Nanobody variants against a polymerase nucleotidyl transferase domain-containing protein

A tryptophan near the C-terminus of the target, a polymerase nucleotidyl transferase domain-containing protein, offers a binder both a broad ring to lie against and a backbone to pair with.

Target sequence: MPVRSLTQSVLRWPQPEPVLQEVRAWADEQRRLRPSLRRVGLFGSYGRGTASVGSDLDLLLIDEAADGPQHQRLCSWPLERLPLSCDALVLTPAELEQLFGGSSRMAQELKTDLLWLN

Starting nanobody (VHH): EVQLVESGGGVVQPGGSLRLSCAASGFSISSYVMSWVRQAPGKGPEWVSSIFPEDDETYYADSVKGRFTISRDNSKNTLYLQMNSLRPEDTALYYCAREGSIDNGGKRKSSQGTLVTVSS

Computed backbone of the complex, before any changes:
């Protein structure tokens, strides 16, 4: 691994606006390729507008075809193509309704932080 | 200037109906996720319903599903909540919101609220 490549990555953390543009492009492409993906949102520090050096992406994917546990759902999405490390939560529309209607800590976080891309 | 102005609240008997309106200005409601939220006396905010842009896909809390209908009229830039089969537990301050999106800088904008009282 070239030292110059690692040094450049560490010294030039991506600015939030170009990162958000890349995330939108990724989301638009995935929705075109897989029509079951209905919505994409951002939460966490990028959703709150408080992202800084070292921040990860946190995505919410609303996929009609989602099934099984989260790690199985995540395996089918090309998250590695995103410009930063990304965590994701993949829900069906029915699961989104249950989450929004509930009082869990995740529901509260999403209600505060969530930005829709579409 | 972005504004949301709601109307249609009032007092109604159990089993009755009301329609709430939320008139928007300064943006197009067809381009954003729009929601209704309610807050009962002494309780925290409770999400009621949302309608999504482009395909008008709708989502409802279990407590209102089958009784309430969210809709919008793009020509009047107005969001609606038709509330049927009202129950005393539906008593709350109802307000509409434009949800945060990348296109509005993440700012959720809410109306002031209109009171709905369901009592015999």
């Amino acid at each position: 691994m070239p030292v110059r490549s690692l040094t450049q990555s560490v010294l030039r953390w991506p600015q939030p606006e170009p990162v958000l543009q890349e995330v939108r492009a990724w989301a638009d492409e995935q929705r075109r390729l897989r029509p079951s993906l209905r919505r994409v949102g951002l939460f966490g520090s990028y959703g709150r507008g408080t992202a800084s050096v070292g921040s990860d992406l946190d995505l919410l994917l609303i996929d009609e075809a989602a099934d099984g546990p989260q790690h199985q759902r995540l395996c089918s999405w090309p998250l590695e193509r995103l410009p930063l490390s990304c965590d994701a939560l993949v829900l069906t529309p029915a699961e989104l309704e249950q989450l929004f209607g509930g009082s869990s800590r995740m529901a509260q976080e999403l209600k505060t932080d969530l930005l829709w891309l579409n | 200037e972005v504004q949301l102005v709601e109307s249609g609240g009032g007092v109604v008997q159990p089993g009755g109906s009301l329609r709430l309106s939320c008139a928007a200005s300064g943006f197009s409601i067809s381009s954003y996720v729009m929601s209704w939220v309610r807050q009962a006396p002494g309780k925290g905010p409770e999400w009621v319903s949302s309608i999504f842009p482009e395909d008008d896909e709708t989502y409802y809390a279990d407590s209102v599903k089958g009784r309430f209908t969210i809709s919008r009229d793009n020509s009047k830039n107005t969001l609606y909540l038709q509330m049927n089969s009202l129950r005393p537990e539906d008593t709350a301050l109802y307000y509409c919101a434009r949800e945060g999106s990348i296109d509005n800088g993440g700012k959720r904008k809410s109306s002031q609220g209109t009171l709905v009282t369901v009592s015999s």

Every structure here, and every gain or loss in binding, is a computed prediction that no experiment has checked. Residues are numbered sequentially along each chain, without an antibody numbering scheme.

At the start, that tryptophan, target W116, lies against binder V33 and F52 and shares backbone hydrogen bonds with binder G100 and I102 in CDR3, the third binding loop. Binder D55 and E57 form salt bridges with target R38 and R39, while binder W47 and Y59 rest on the helical stretch from target P93 to G101. Each step makes one mutation in the incumbent, the best design so far.

1. E99->F makes the modelled interaction much weaker. Binder E99, at the base of CDR3, only grazes target W116, and with phenylalanine the nanobody cannot be placed reliably. The ring may be hard to accommodate here, but there are no dependable new contacts to check that against.

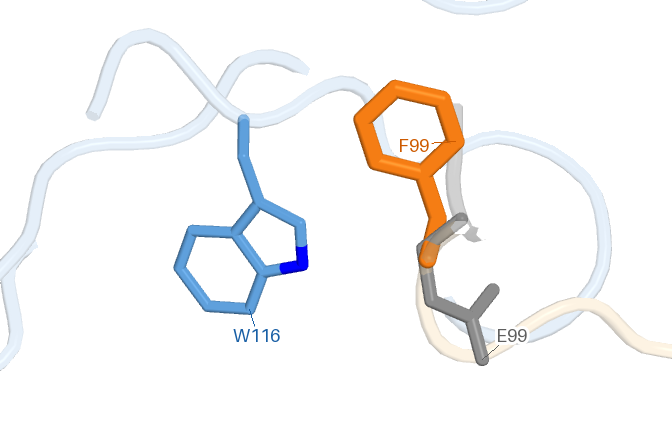
E99->F laid onto the earlier design's pose beside target W116, with the old side chain gray, the new one orange and target residues blue. Here and below, any dashes link polar atoms that lie close in one sampled model; the description keeps to bonds found in a majority of the models.

2. V33->E also weakens the modelled interaction sharply. Binder V33 in CDR1 sits against target W116, whereas the glutamate variant finds no convincing binding position. A likely cause is the cost of stripping water from a carboxylate beside a largely nonpolar ring.

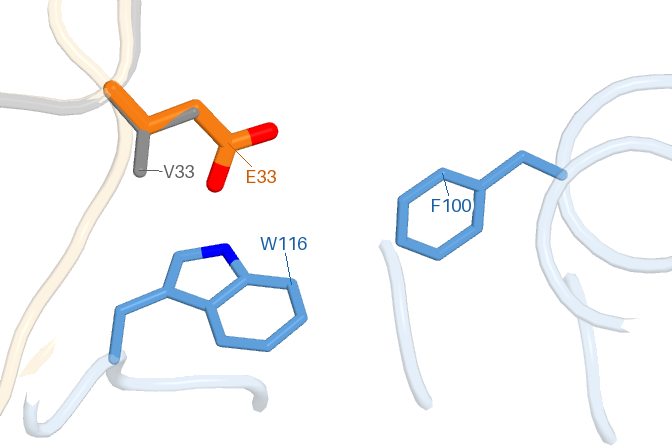
V33->E superimposed on the earlier design's pose, with target F100 and W116.

3. With G100->I, the modelled interaction gets far weaker. The isoleucine keeps the backbone bond to target W116 and adds contact with target L114 and L115, but the nanobody shifts. A side chain that branches so close to the backbone may not fit without displacing the loop.

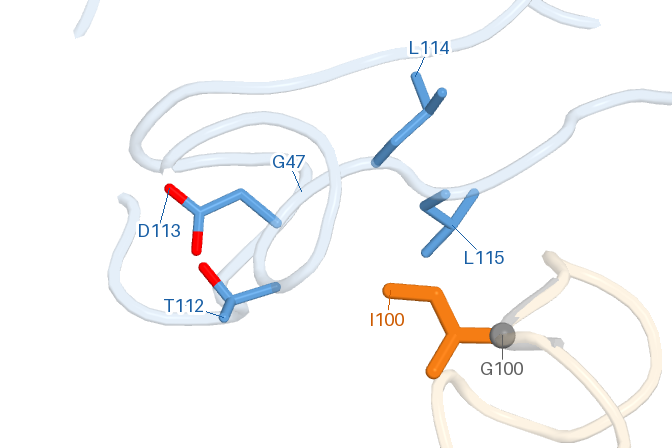
G100->I with target G47, T112, D113, L114 and L115.

4. I102->E costs the modelled interaction much of its strength. Binder I102 leans on target L20 while its backbone pairs with target W116; with glutamate, no trustworthy complex emerges. This suggests that the surface around target L20 needs a hydrophobic partner.

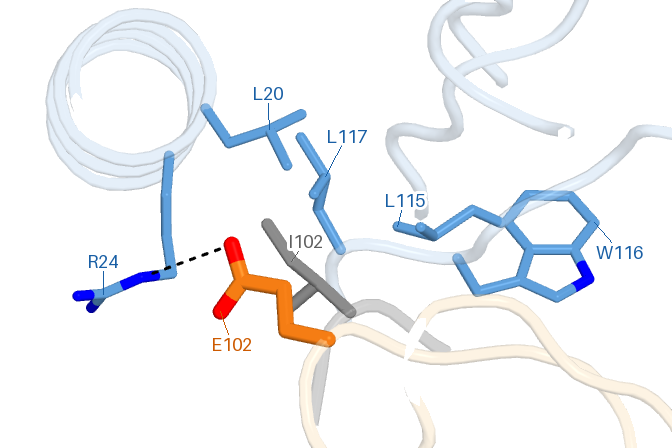
I102->E among target L20, R24, L115, W116 and L117.

5. Y59->K leaves the modelled interaction far weaker. The ring of binder Y59 spreads over target P93, L96 and E97, and the lysine variant has no well-defined placement. A narrow, flexible, charged chain probably cannot replace that flat packing surface. The starting design is still the incumbent.

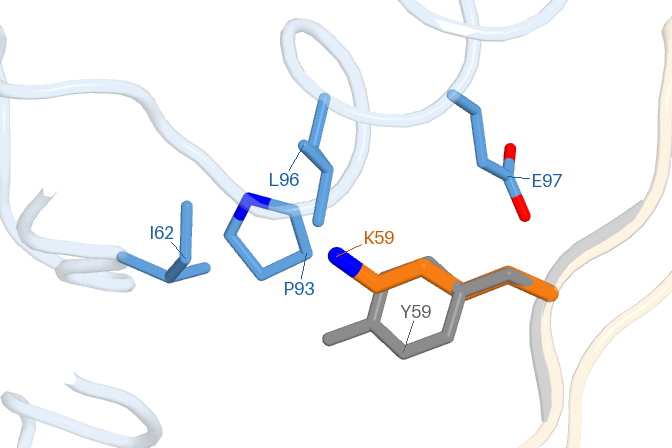
Y59->K laid onto the earlier design's pose, with target I62, P93, L96 and E97.

6. K107->E makes the modelled interaction much stronger. Neither residue at this CDR3 position holds a lasting contact with the target, although a salt bridge appears elsewhere, between binder E54 and target R31. The charge reversal may suit an arginine-rich site or alter the loop's shape, but local contacts do not explain the gain. This variant becomes the incumbent.

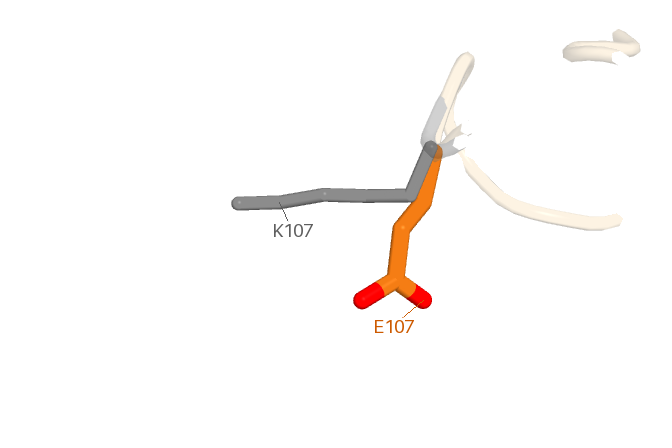
K107->E, with no target residue near enough to draw.

7. After E54->R, the modelled interaction is much weaker. Binder E54 in CDR2 loses its salt bridge to target R31, and the arginine merely brushes target N118. Replacing an attraction with a positive charge near the target's arginines plausibly accounts for the loss.

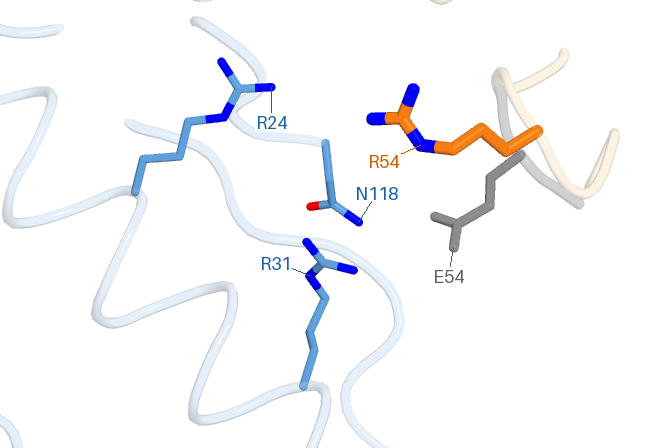
E54->R with target R24, R31 and N118.

8. P53->A leaves the modelled interaction about the same. The backbone of binder P53 hydrogen-bonds to target R39; alanine has no persistent contact, while binder W47 gains packing against target E97. These changes may offset each other, or both may matter little. The incumbent keeps its proline.

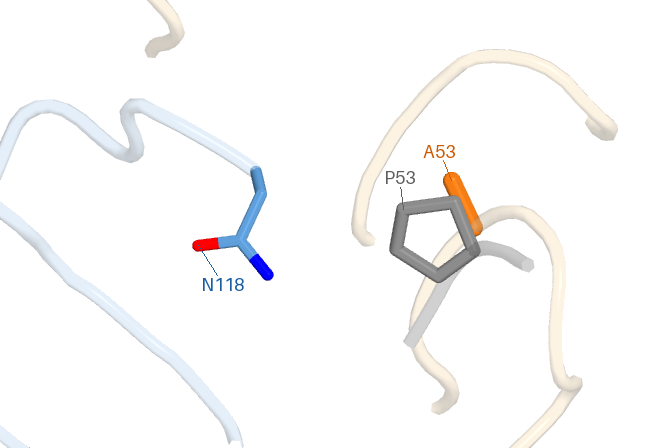
P53->A near target N118.

9. T58->K makes no appreciable difference to the modelled interaction. Threonine and lysine alike only skim target E97, so the added positive charge finds no salt bridge despite the nearby acid. The mutation is not carried forward.

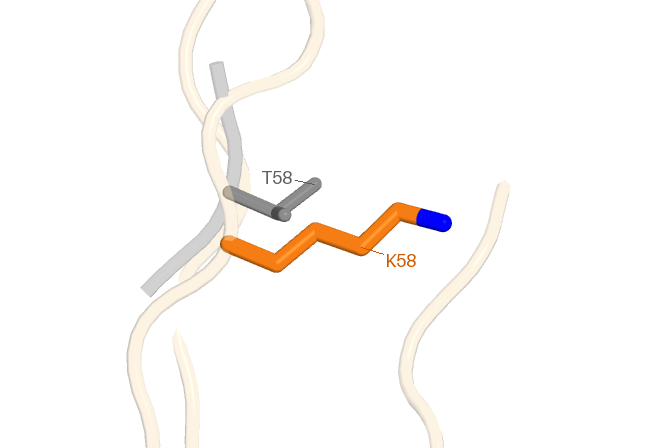
T58->K, with no target residue within drawing distance.

10. G106->V greatly weakens the modelled interaction. Both residues make only glancing contact with target L115, but the neighbouring loop repacks: binder I102 gains target L42 and L115 and loses target R24, and binder S101 comes off target W116. Glycine may permit a CDR3 conformation that valine disturbs.

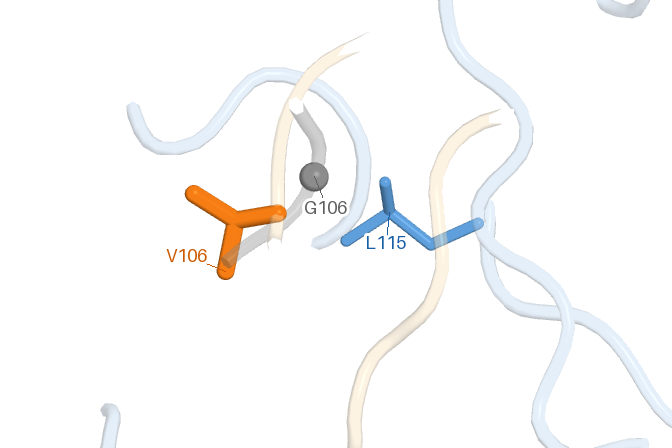
G106->V beside target L115.

11. The modelled interaction gets stronger with G100->R. The arginine retains the backbone bond to target W116, lies along target L115 and hydrogen-bonds to the backbone of target G47, D113 and L114, while binder S101 loses its packing on target W116. A hydrocarbon stem with a polar tip seems to suit a spot lined by both leucine and backbone groups. The incumbent now carries E107 and R100.

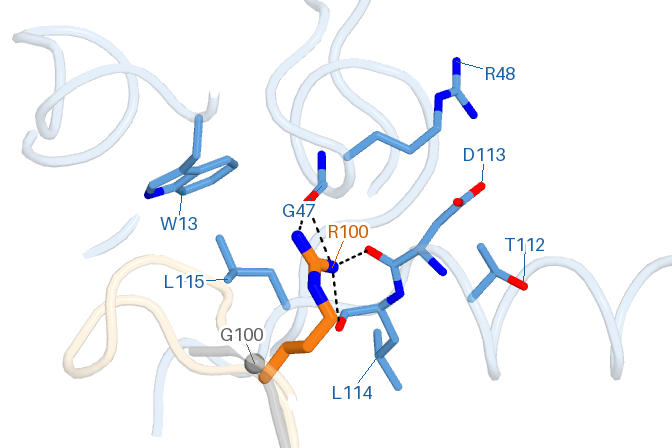
G100->R with target W13, G47, R48 and T112 through L115.

12. R100->S leaves the modelled interaction essentially level. Serine keeps the packing on target L115 and the backbone bond to target W116, but lacks arginine's other hydrogen bonds; binder S101 regains its contact with target W116. Those extra bonds therefore appear dispensable, or the restored packing compensates for them. The incumbent retains R100.

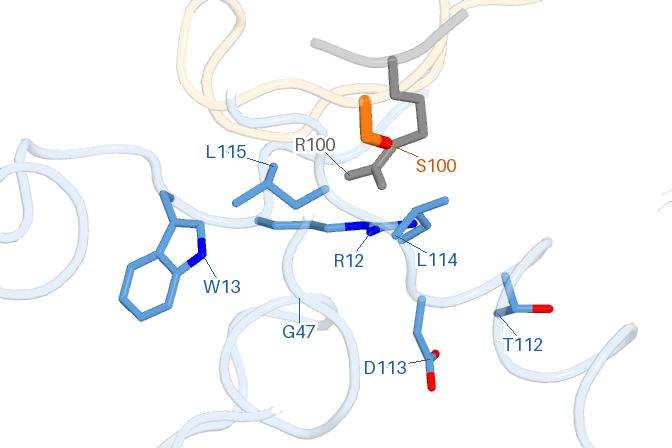
R100->S with target R12, W13, G47 and T112 through L115.

13. With R100->K, the modelled interaction again holds steady. Lysine reaches the backbone of target G47 and D113 and preserves the contacts with target L115 and W116, missing only the bond to target L114. It appears to do much the same job as arginine, which stays in the incumbent.

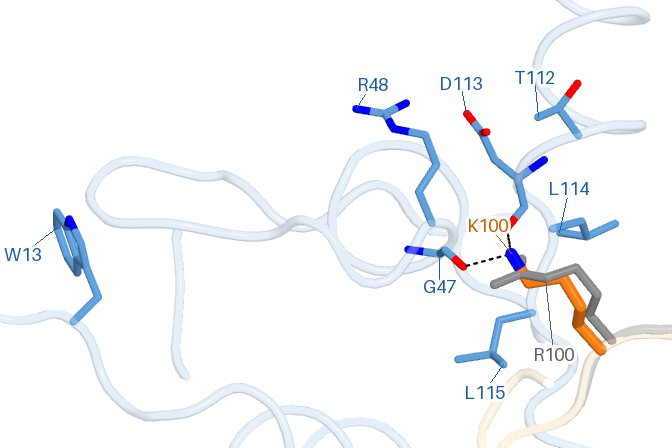
R100->K with target W13, G47, R48 and T112 through L115.

14. E99->W weakens the modelled interaction. Where glutamate hardly meets target W116, tryptophan presses against target F100, K111, L114 and W116 and hydrogen-bonds to the backbone of target L114. Binder R100 loses its own bond to that residue. Together with step 1, this suggests that a large aromatic group here disturbs the fit, even when it adds contacts.

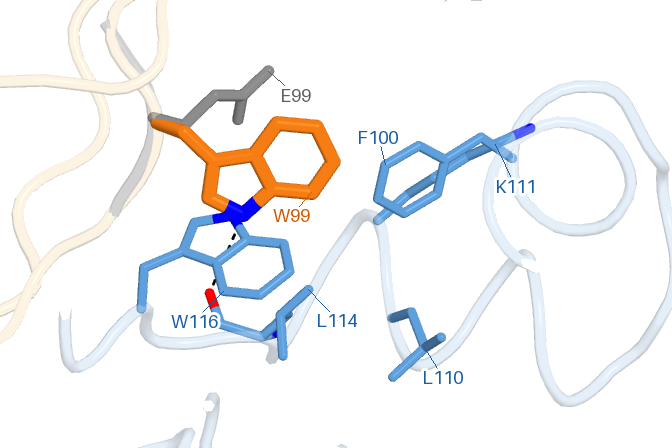
E99->W among target F100, L110, K111, L114 and W116.

15. G106->I gives a much weaker modelled interaction. Isoleucine settles against target L115, which glycine scarcely reaches, and binder S101 regains packing on target W116. These added contacts do not explain the loss. As with valine, a branched residue may restrict the backbone where the loop needs glycine's freedom.

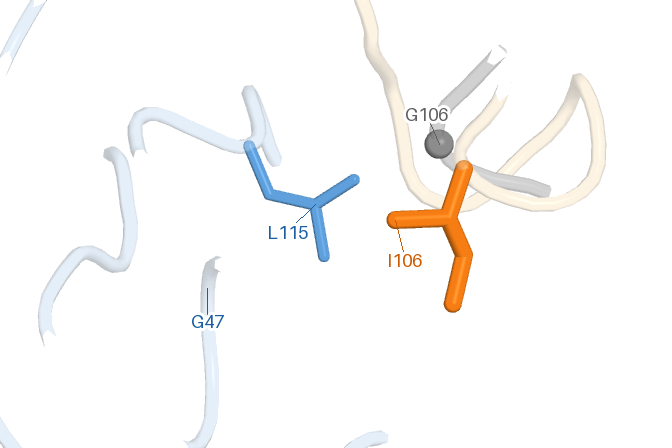
G106->I with target G47 and L115.

16. V33->T has little effect on the modelled interaction. Valine's packing on target W116 fades to a light touch with threonine, which is similar in shape but carries a hydroxyl. Set beside step 2, this implies that the position tolerates a small neutral polar residue far better than a longer, charged one. The incumbent keeps valine.

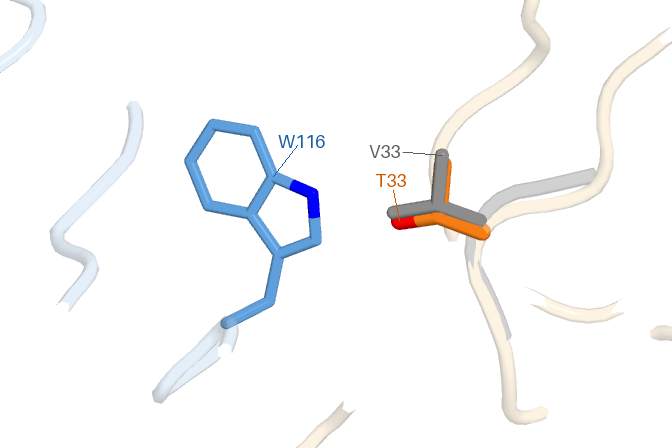
V33->T beside target W116.

17. The modelled interaction gets weaker with R100->L. Leucine rests against target D113, L114 and L115 and keeps the backbone bond to target W116, but its side chain cannot form hydrogen bonds. Since serine and lysine match arginine while leucine and isoleucine each lose ground, polarity seems to matter more than length beside these target backbone groups.

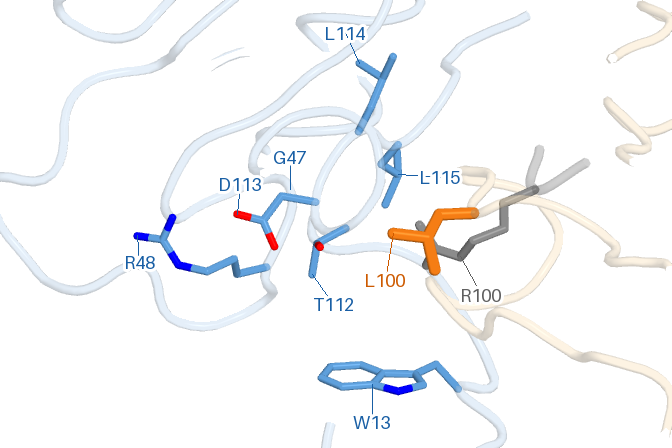
R100->L with target W13, G47, R48 and T112 through L115.

18. I102->L keeps the modelled interaction at about the same strength. Like isoleucine in the incumbent, leucine nestles against target L20, R24 and L117 and pairs with the backbone of target W116; binder S101 also regains contact with that tryptophan. Either aliphatic shape apparently serves where glutamate does not. Isoleucine is retained.

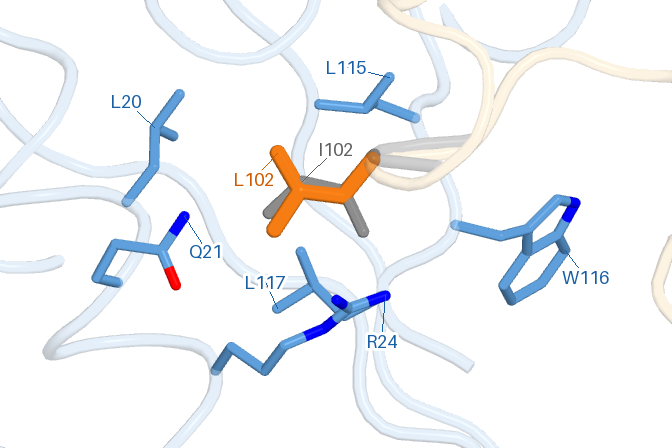
I102->L among target L20, Q21, R24, L115, W116 and L117.

19. D103->L leaves the modelled interaction roughly unchanged. The salt bridge from binder D103 to target R24 gives way to a marginal contact with the same arginine. The ion pair may contribute little overall, as is common where water competes for both charges. The incumbent stands.

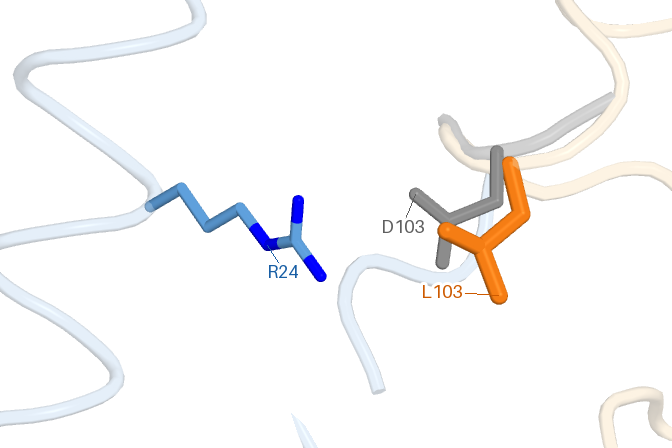
D103->L beside target R24.

The best design overall is the incumbent from step 11, carrying K107->E and G100->R. Its modelled interaction is much stronger than that of the start, and its interface is predicted with confidence.

Final sequence: EVQLVESGGGVVQPGGSLRLSCAASGFSISSYVMSWVRQAPGKGPEWVSSIFPEDDETYYADSVKGRFTISRDNSKNTLYLQMNSLRPEDTALYYCARERSIDNGGERKSSQGTLVTVSS

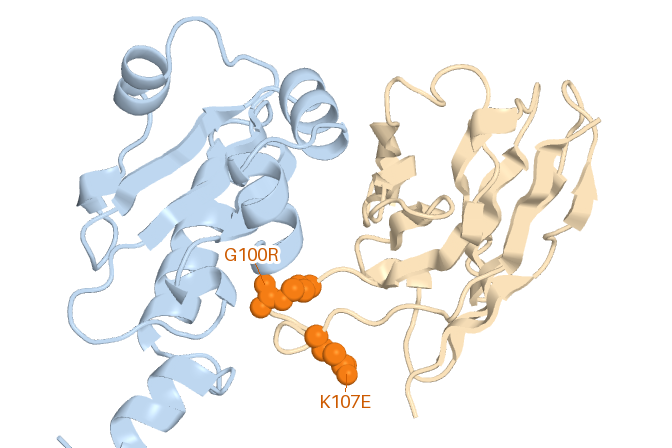
The whole final complex, with the target pale blue, the binder pale orange and the side chains that differ from the start, binder R100 and E107, as orange spheres.

The predictions favor a binder that pairs its backbone at positions 100 and 102 with target W116 and supports that pairing with well-fitted side chains. Binder position 102 does well with isoleucine or leucine against target L20 and L117, position 33 with valine or threonine beside target W116, and position 59 with tyrosine across target P93, L96 and E97. At binder position 100, they favor a polar residue that also touches target L115, with arginine, lysine and serine about equal.

They also favor glutamate at binder position 54, facing target R31, and at binder position 107, although its role appears indirect. The salt bridges from binder D55 and E57 to target R38 and R39 are present in the final model, but their contribution is untested. Binder positions 53, 58 and 103 each tolerate the one substitution tried.

The binder changes that the predictions disfavor are charged residues at the packing positions 33, 59 and 102, arginine at 54, large aromatics at 99, leucine or isoleucine at 100, and branched side chains in place of G106. Within CDR3, extra hydrophobic contact is a poor guide on its own, since it repeatedly accompanies weaker predicted binding.